Fitting an antibody to a DUF2442 protein from Nonomuraea

The surface in question lies on a DUF2442 domain-containing protein from Nonomuraea. It is mostly helical, with a little adjoining loop, and it mixes oily side chains with charged ones. The binder is an antibody Fv. Every structure here is computed, and each verdict on binding comes from those models rather than from measurement.

The target sequence: MDVGVTGYVRPRTLLLRWEDGEFAGLEIRARRASLETFFRFAPILDAGIDVSNPKGREEFLGLALEFGTYLVSWNVQDEDGHGNKTPVPCTPEEFVASDPRFFREVLDQWAEAIAGVPVPLDSRSPGGEPFPEASLPVEPLSPSLAS

The starting binder: VH: QVQLQQSGPGLVKPSGTLSLTCAVSGASISSDVLWSWVRQSPGRGLEWIGGIFGSGSTYYSPSLKSRVTMSVDQPKNQFSLHLTSVTAADTAVYYCARIIRGFHYWGQGTLVTVSS VL: DIQLTQSPSSLSVSVGDRVTITCRASQARKYFVAWYQQKPGKAPKLLLYAEDKLQSGVPSRFSGSGSGTDFTLTISSLQPEDFATYYCQHISGGIFFGGGTKVEIK

Co-folded model of the target and the binder:
């Protein structure tokens, strides 16, 4: 039994942040995923689903909505016809309904964050647990995500 | 040290089934890694056939999906490839391999010839 | 599907030459690229992963670079043991290999 009351808790989420380009200022907190989970979404990452037919479109939508459940929070806002800014709920439905370029950009950034940080298998912890990623940030949500 | 050891017949008749097994030592088949099969022929180069996780979840190349199955035998720490309805075009060297951030661990390779 | 175009398909070079091999993906992606060396009768050997990260035990004369659609493997000073075929590989939702580049002695 551990002697201390608390220990280091491995982060369950990561922060995707766009500092420049078309999406500068965008921040999204997403759940971490296993390699197996990354490969579950492979068909929507490389356009491996034939969306020219209804069955393919249904399959794509199902995977896209499932991926959307990995998005925890974001700072996306809409502007109404009076200039008022309101938060867009971070939901799978809102994500899937988004602009196709936004949809693709979020997918790509998440995939890079999951697959682009190498975790050497030979350095795994005793007992078979995945080695914690050394560069994974645990960051609070920015004030803009709260509004 | 992770090692991948292949076994299975090197000659298969046309329209038959190609079956290969890869035994894993130095790592658990249940690790969060994709256990894969890759083949190579002079006319086609390297081609990923598909892969399987220890959970049983499979991912197959679209061009081969209709003819491929894979399985995991957790007690034996092994995974297997079955490719049905083979033709001469399936003649190749077959490798098992493990992907983490690239294919670092490969089996020794098995030349499978499809011939009457 | 992502298509990978490797160029050139072959090179005739001398020991000591700087060798550059390119790999172009059909779509811009932010996923990692890997490079492999293969000698006759042997399985491919991983050289580089995540575009520019050197696998343990690979000599420092090998380097990688690239982003978006364009990726490069460089051998700064070719050694006799470097005559081989080289492959790029991209992971983006499937696993895709380039067609290979055979590096031969001039």
């Amino acid at each position: 039994m551990d002697v201390g009351v608390t220990g280091y808790v491995r982060p369950r989420t990561l922060l995707l942040r766009w500092e420049d380009g078309e999406f500068a200022g965008l921040e999204i907190r997403a759940r971490r995923a296993s390699l197996e989970t990354f490969f579950r979404f492979a068909p929507i990452l490389d356009a491996g689903i034939d969306v020219s037919n209804p069955k393919g479109r249904e399959e794509f939508l199902g995977l896209a909505l499932e991926f959307g459940t990995y998005l925890v929070s974001w700072n996306v806002q809409d502007e109404d016809g009076h200039g008022n800014k309101t938060p867009v709920p971070c939901t799978p439905e809102e994500f899937v309904a988004s602009d196709p370029r936004f949809f693709r950009e979020v997918l790509d950034q998440w995939a890079e964050a999951i697959a682009g940080v190498p975790v050497p298998l030979d350095s795994r912890s005793p007992g078979g647990e995945p080695f914690p990623e050394a560069s994974l940030p645990v960051e609070p949500l920015s004030p803009s995500l709260a509004s | 040290q992770v090692q991948l050891q292949q076994s299975g017949p090197g000659l298969v008749k046309p329209s038959g089934t190609l079956s290969l097994t890869c035994a894993v030592s130095g790592a658990s088949i249940s690790s969060d890694v994709l256990w894969s099969w890759v083949r190579q022929s002079p006319g086609r180069g390297l081609e990923w056939i598909g892969g399987i996780f220890g959970s049983g979840s499979t991912y197959y190349s679209p061009s081969l999906k209709s003819r491929v199955t894979m399985s995991v035998d957790q007690p034996k720490n092994q995974f297997s490839l079955h490719l049905t309805s083979v033709t001469a075009a399936d003649t190749a060297v077959y490798y098992c391999a493990r992907i983490i951030r690239g294919f670092h661990y490969w089996g020794q390779g098995t030349l499978v010839t499809v011939s009457s | 599907d992502i298509q990978l175009t490797q160029s050139p398909s072959s090179l005739s070079v001398s020991v000591g030459d700087r060798v550059t091999i390119t790999c172009r993906a059909s779509q811009a992606r932010k996923y990692f690229v890997a490079w492999y060396q293969q000698k006759p009768g042997k399985a491919p050997k991983l050289l580089l992963y995540a575009e520019d990260k050197l696998q343990s035990g690979v000599p420092s004369r090998f380097s990688g670079s690239g982003s978006g659609t364009d990726f490069t493997l460089t051998i700064s000073s070719l050694q006799p043991e470097d005559f081989a075929t080289y492959y790029c590989q991209h992971i983006s939702g499937g696993i895709f290999f380039g067609g290979g580049t055979k590096v031969e002695i001039k």

Numbering runs sequentially along each chain. Binder residues are marked heavy or light, and unmarked residues belong to the target. Each candidate is compared with the parent, the best design up to that point.

1. The first candidate is heavy L34->Y / light G93->Y. The starting binder has no reliable pose, so neither old residue has known contacts. The pair is expected to lower affinity for the target. The candidate cannot be placed reliably either, which leaves no structural explanation, and the parent stays.

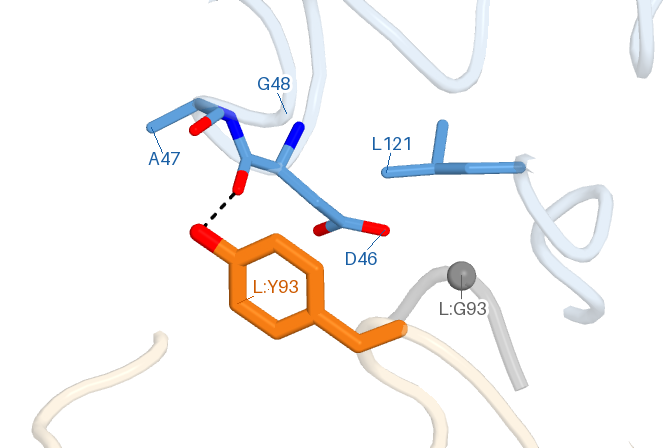
Light G93->Y near target D46, A47 and G48, in an overlay with the old side chain gray, the new one orange and target residues blue. Dashes in these pictures mark polar contacts in a single prediction; only those that persist from model to model count as bonds in the text.

2. Next comes heavy S31->A / heavy I100->F, again with no known contacts to start from. Carrying these, the binder is predicted to bind better than the parent, and both are kept. A pose emerges in which heavy F100, in CDR-H3, rests against V119, while heavy A31 makes no lasting contact. An aromatic ring plausibly suits this oily loop residue, though the two substitutions are not separated.

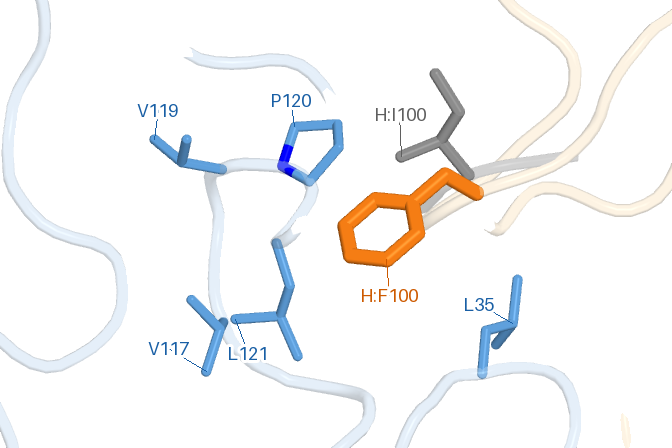
Heavy I100->F with target L35, V117, V119, P120 and L121.

3. Heavy H104->E alters a CDR-H3 residue that has no stable contact with the target. With it, predicted binding improves, and this becomes the parent. The glutamate makes no stable contact either, but the binder repositions and light F32 meets A111. The benefit seems indirect.

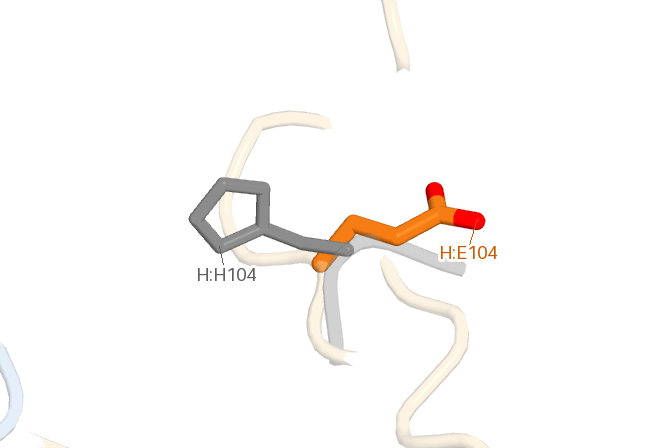
Heavy H104->E, with no target residue close enough to draw.

4. This candidate is heavy S30->N / heavy R101->F / light F32->L / light G93->S. Heavy S30 has no regular partner, while heavy R101 lies against A115 and G116 and hydrogen-bonds to the A115 backbone. Light F32 touches F38, A111 and A115, and the light G93 backbone bonds to D46. So edited, the binder is expected to bind more strongly, and all four carry forward. In a shifted pose, heavy F101 nestles among L35, F38, I114 and A115, a greasy patch that probably suits a ring better than a charge. Light S93 adds a hydrogen bond to D46, light L32 retains only F38, and heavy N30 grazes R124. An unfavorable approach between the acids heavy D32 and E36 also disappears. Credit stays with the group.

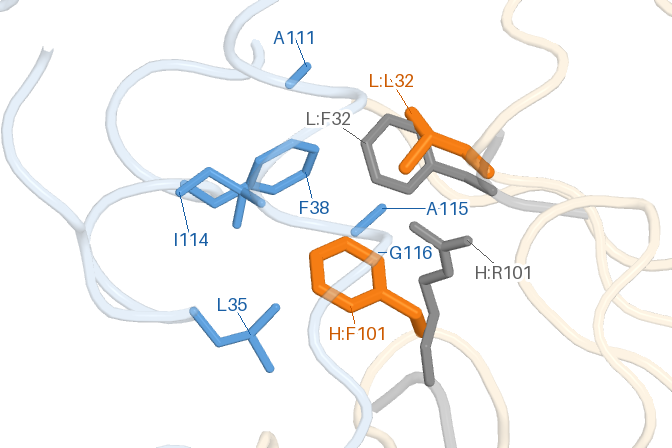
Heavy R101->F / light F32->L with target L35, F38, A111, I114 and A115.

5. Now consider heavy D32->V / heavy I99->W / light L32->W. Heavy D32, in CDR-H1, sits against S34 and L35 and hydrogen-bonds to the backbone of L35 and E36. Heavy I99 brushes L35, and light L32 touches F38. Modelled engagement of the target wanes sharply, so the parent stays. Both tryptophans find hydrophobic partners, but valine cannot replace the aspartate's bonds, and light S93 loses its backbone bond to D46. The added bulk apparently fails to repay those polar losses.

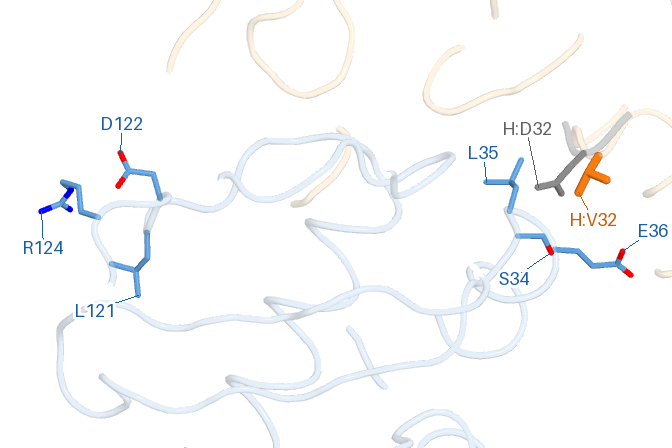
Heavy D32->V with target S34, L35 and E36.

6. Light K30->P replaces a CDR-L1 lysine that only skims E112. In this variant, predicted recognition is poorer than in the parent, and it is dropped. Proline has no lasting contact. Light Y31 gains L45, but light R29 loses its bond to the L45 backbone, along with a repulsive approach to R104, and heavy F100 leaves L35. Proline may bend the loop unhelpfully, and it removes a positive charge near an acid.

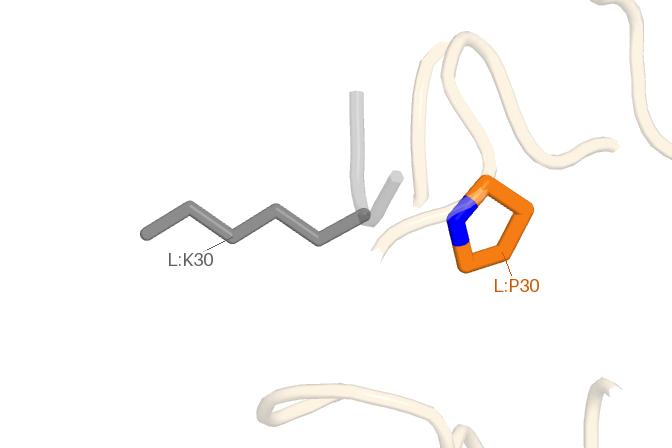
An overlay of light K30->P, with no target residue close enough to draw.

7. The next set is heavy A31->S / heavy D32->G / heavy G54->A / heavy F100->L. Heavy A31 and heavy G54 make no regular contact, heavy D32 holds the L35 and E36 backbone, and heavy F100 covers L35, V119 and P120. The set is expected to lower affinity and is not kept. The pose moves, glycine and leucine make only glancing contacts, and heavy F101 loses F38. The smaller side chains likely cost both hydrogen bonding and hydrophobic coverage.

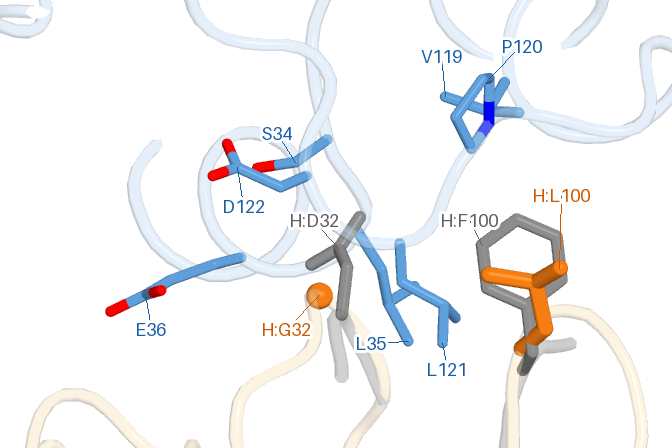
Heavy D32->G / heavy F100->L with target S34, L35, E36, V119 and P120.

8. Here the candidate is heavy F53->D / light Q27->H / light R29->Y / light I91->V. Heavy F53, in CDR-H2, lies across L35, E36 and F39, and light I91 also touches F39. Light Q27 brushes D46 and A47. Light R29 bonds to the L45 backbone and forms a salt bridge with D108, though it sits near R104. Carrying these, the binder is predicted to bind far worse than the parent, which stays. No dependable pose remains. Plausible causes include an acid replacing a ring beside E36 and the removal of the salt bridge.

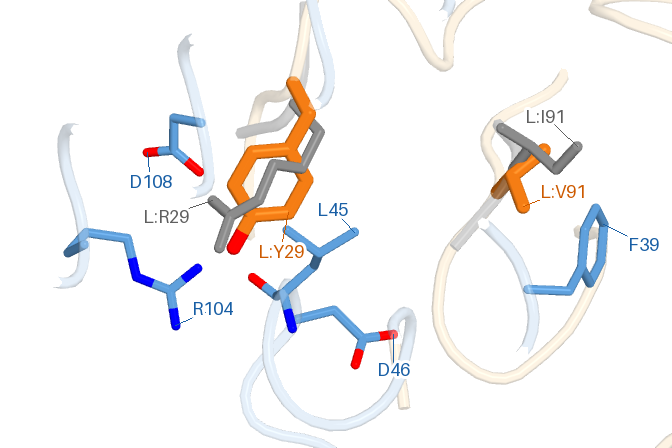
An overlay of light R29->Y / light I91->V with target F39, L45, D46, R104 and D108.

9. This one combines heavy A31->S / heavy F100->L / light Y31->K. Heavy A31 is out of steady contact, and heavy F100 covers L35, V119 and P120. Light Y31 hydrogen-bonds to D108 and leans on A111 and E112. With these, computed binding weakens, and the parent is retained. In a shifted pose, heavy S31 grazes L121, heavy L100 scarcely reaches L35 and V119, and light K31 keeps only E112. Losing either ring could account for the decline.

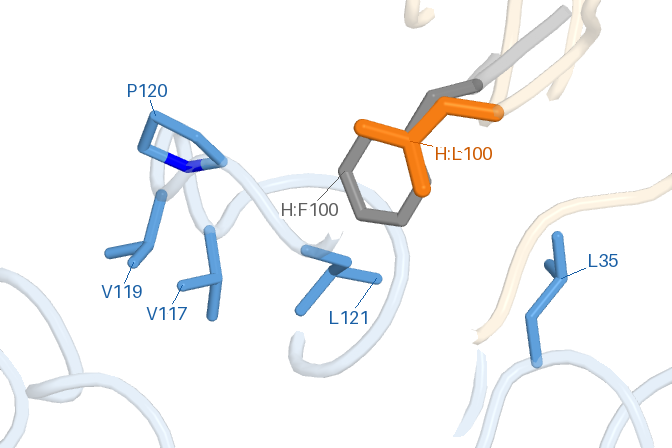
Heavy F100->L with target L35, V117, V119, P120 and L121.

10. Heavy D32->Y / heavy F100->L / heavy F101->Y / light S93->F alters the aspartate that holds the L35 and E36 backbone, both hydrophobically engaged CDR-H3 rings, and the serine bonded to D46. So edited, the binder is expected to bind much less strongly, and the candidate is discarded. It has no trustworthy pose. Large rings may fit poorly where small polar residues made hydrogen bonds, but no single cause is isolated.

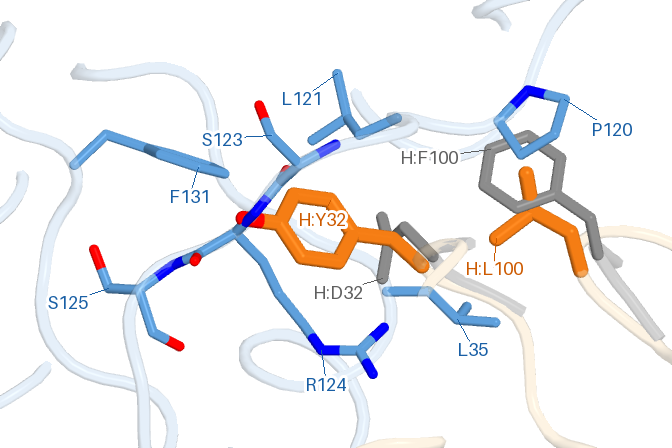
An overlay of heavy D32->Y / heavy F100->L with target L35, P120, L121 and R124.

11. Next is heavy N30->R / heavy D32->F / heavy F53->R / light S93->Y. Heavy N30 grazes R124, heavy D32 and heavy F53 both engage L35 and E36, heavy F53 also covers F39, and light S93 bonds to D46. Predicted engagement falls steeply, and the parent stands. Again the model cannot settle on a pose. Rings displace the same two hydrogen-bonding residues, and a charge lands on a largely oily spot, any of which could be responsible.

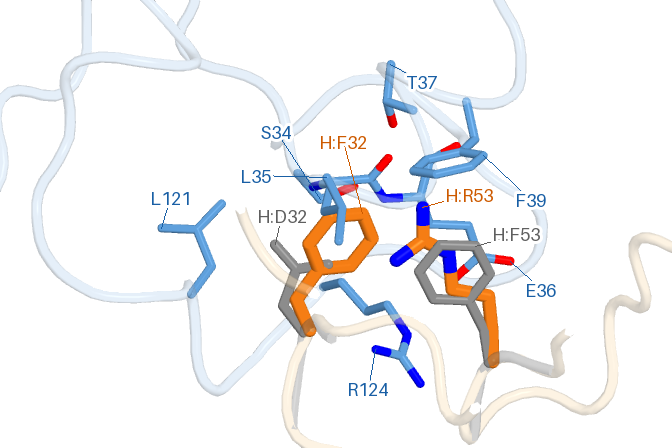
An overlay of heavy D32->F / heavy F53->R with target S34, L35, E36 and F39.

12. Light I91->F enlarges a CDR-L3 residue that rests on F39. In this variant, modelled recognition is about equal to the parent's, so isoleucine stays. The ring still meets F39. As the pose adjusts, light Y31 gains A115 while light S92 loses its hold on D46, and the two effects may cancel.

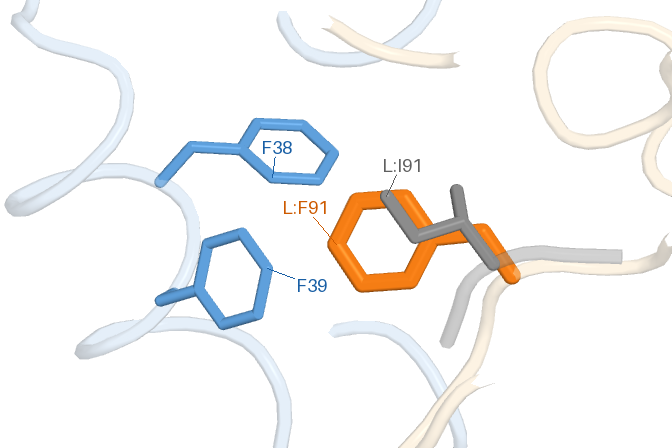
An overlay of light I91->F with target F38 and F39.

13. Heavy G102->H / light V33->L / light D52->N changes residues in CDR-H3, CDR-L1 and CDR-L2, none in steady contact with the target. The combination is expected to raise affinity, and it becomes the parent. The new residues stay out of contact too, but the binder reseats, with heavy F100 gaining I114 and A115 and heavy F101 gaining A111. Light L32 leaves F38, and light R29 loses both its L45 backbone bond and its approach to R104. Better seating of the rings is a likely, indirect explanation.

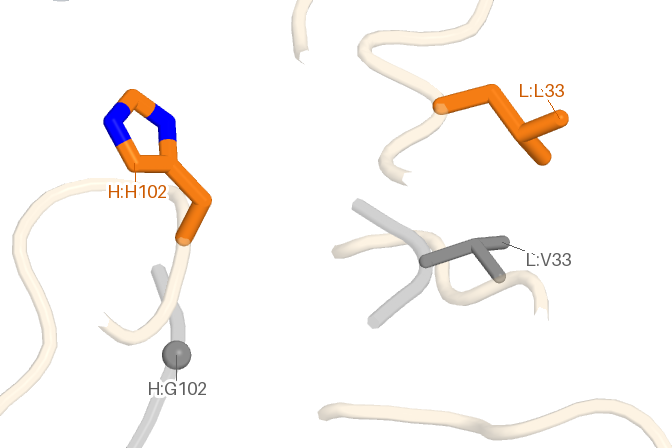
Heavy G102->H / light V33->L, with no target residue close enough to draw.

14. In heavy A31->S / light I91->F, the alanine has no regular partner, and the isoleucine now touches both F38 and F39. Carrying this pair, the binder is predicted to bind worse than the parent, which is kept. Heavy S31 stays out of contact. Light F91 adds L35, and light Q27 and light R29 gain backbone bonds to D46 and L45 respectively. However, the pose shifts and the CDR-H3 rings lose their new contacts with A111, I114 and A115, which seems to matter more.

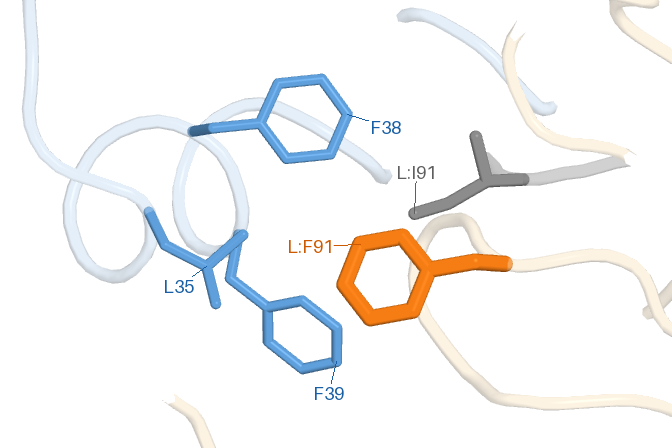
Light I91->F with target L35, F38 and F39.

15. Heavy G54->S / light E51->K / light I91->F pairs two residues lacking steady contacts with the isoleucine on F38 and F39. With these, predicted binding weakens, and the parent stays. Light F91 again reaches L35, while the other two remain unengaged. Light L32 gains A115, but light R29 nears R104 and the CDR-H3 rings lose the same contacts as before. The larger residue at light 91, neutral in an earlier parent, may disturb this parent's seating.

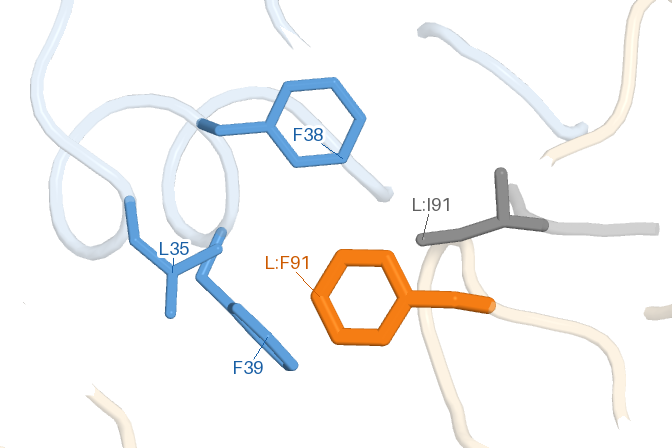
Light I91->F beside target L35, F38 and F39.

The best design is candidate 13, which has a confidently modelled interface and is predicted to bind far better than the start: VH: QVQLQQSGPGLVKPSGTLSLTCAVSGASINADVLWSWVRQSPGRGLEWIGGIFGSGSTYYSPSLKSRVTMSVDQPKNQFSLHLTSVTAADTAVYYCARIFFHFEYWGQGTLVTVSS VL: DIQLTQSPSSLSVSVGDRVTITCRASQARKYLLAWYQQKPGKAPKLLLYAENKLQSGVPSRFSGSGSGTDFTLTISSLQPEDFATYYCQHISSGIFFGGGTKVEIK

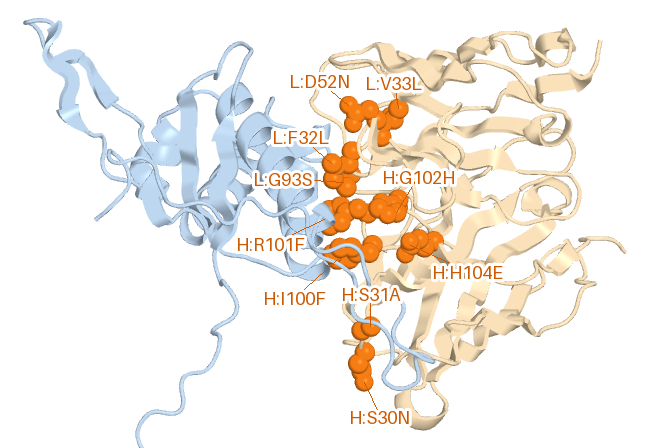
The final complex, with the target pale blue, the binder pale orange and side chains that differ from the start shown as orange spheres.

The predictions favor a hydrophobic center with a polar rim. Phenylalanines at heavy 100 and 101 together cover L35, F38, A111, I114, A115 and V119. Heavy F53, heavy L34, heavy Y59 and light I91 gather around F39. At the rim, heavy D32 bonds to the backbone of L35 and E36, heavy S55 and heavy S57 bond to E36, and light S92 and light S93 bond to D46. Positive side chains at light 29 and 30 pair with D108 and E112.

The models argue against proline at light 30. With less certainty, since these came in combinations, they also disfavor replacing heavy D32, shrinking heavy F100, putting a charge at heavy 53 or placing a ring at light 93. Extra bulk at light 91 brings no predicted gain. Residues outside the contact surface are worth varying, as they appear to influence how the central rings sit.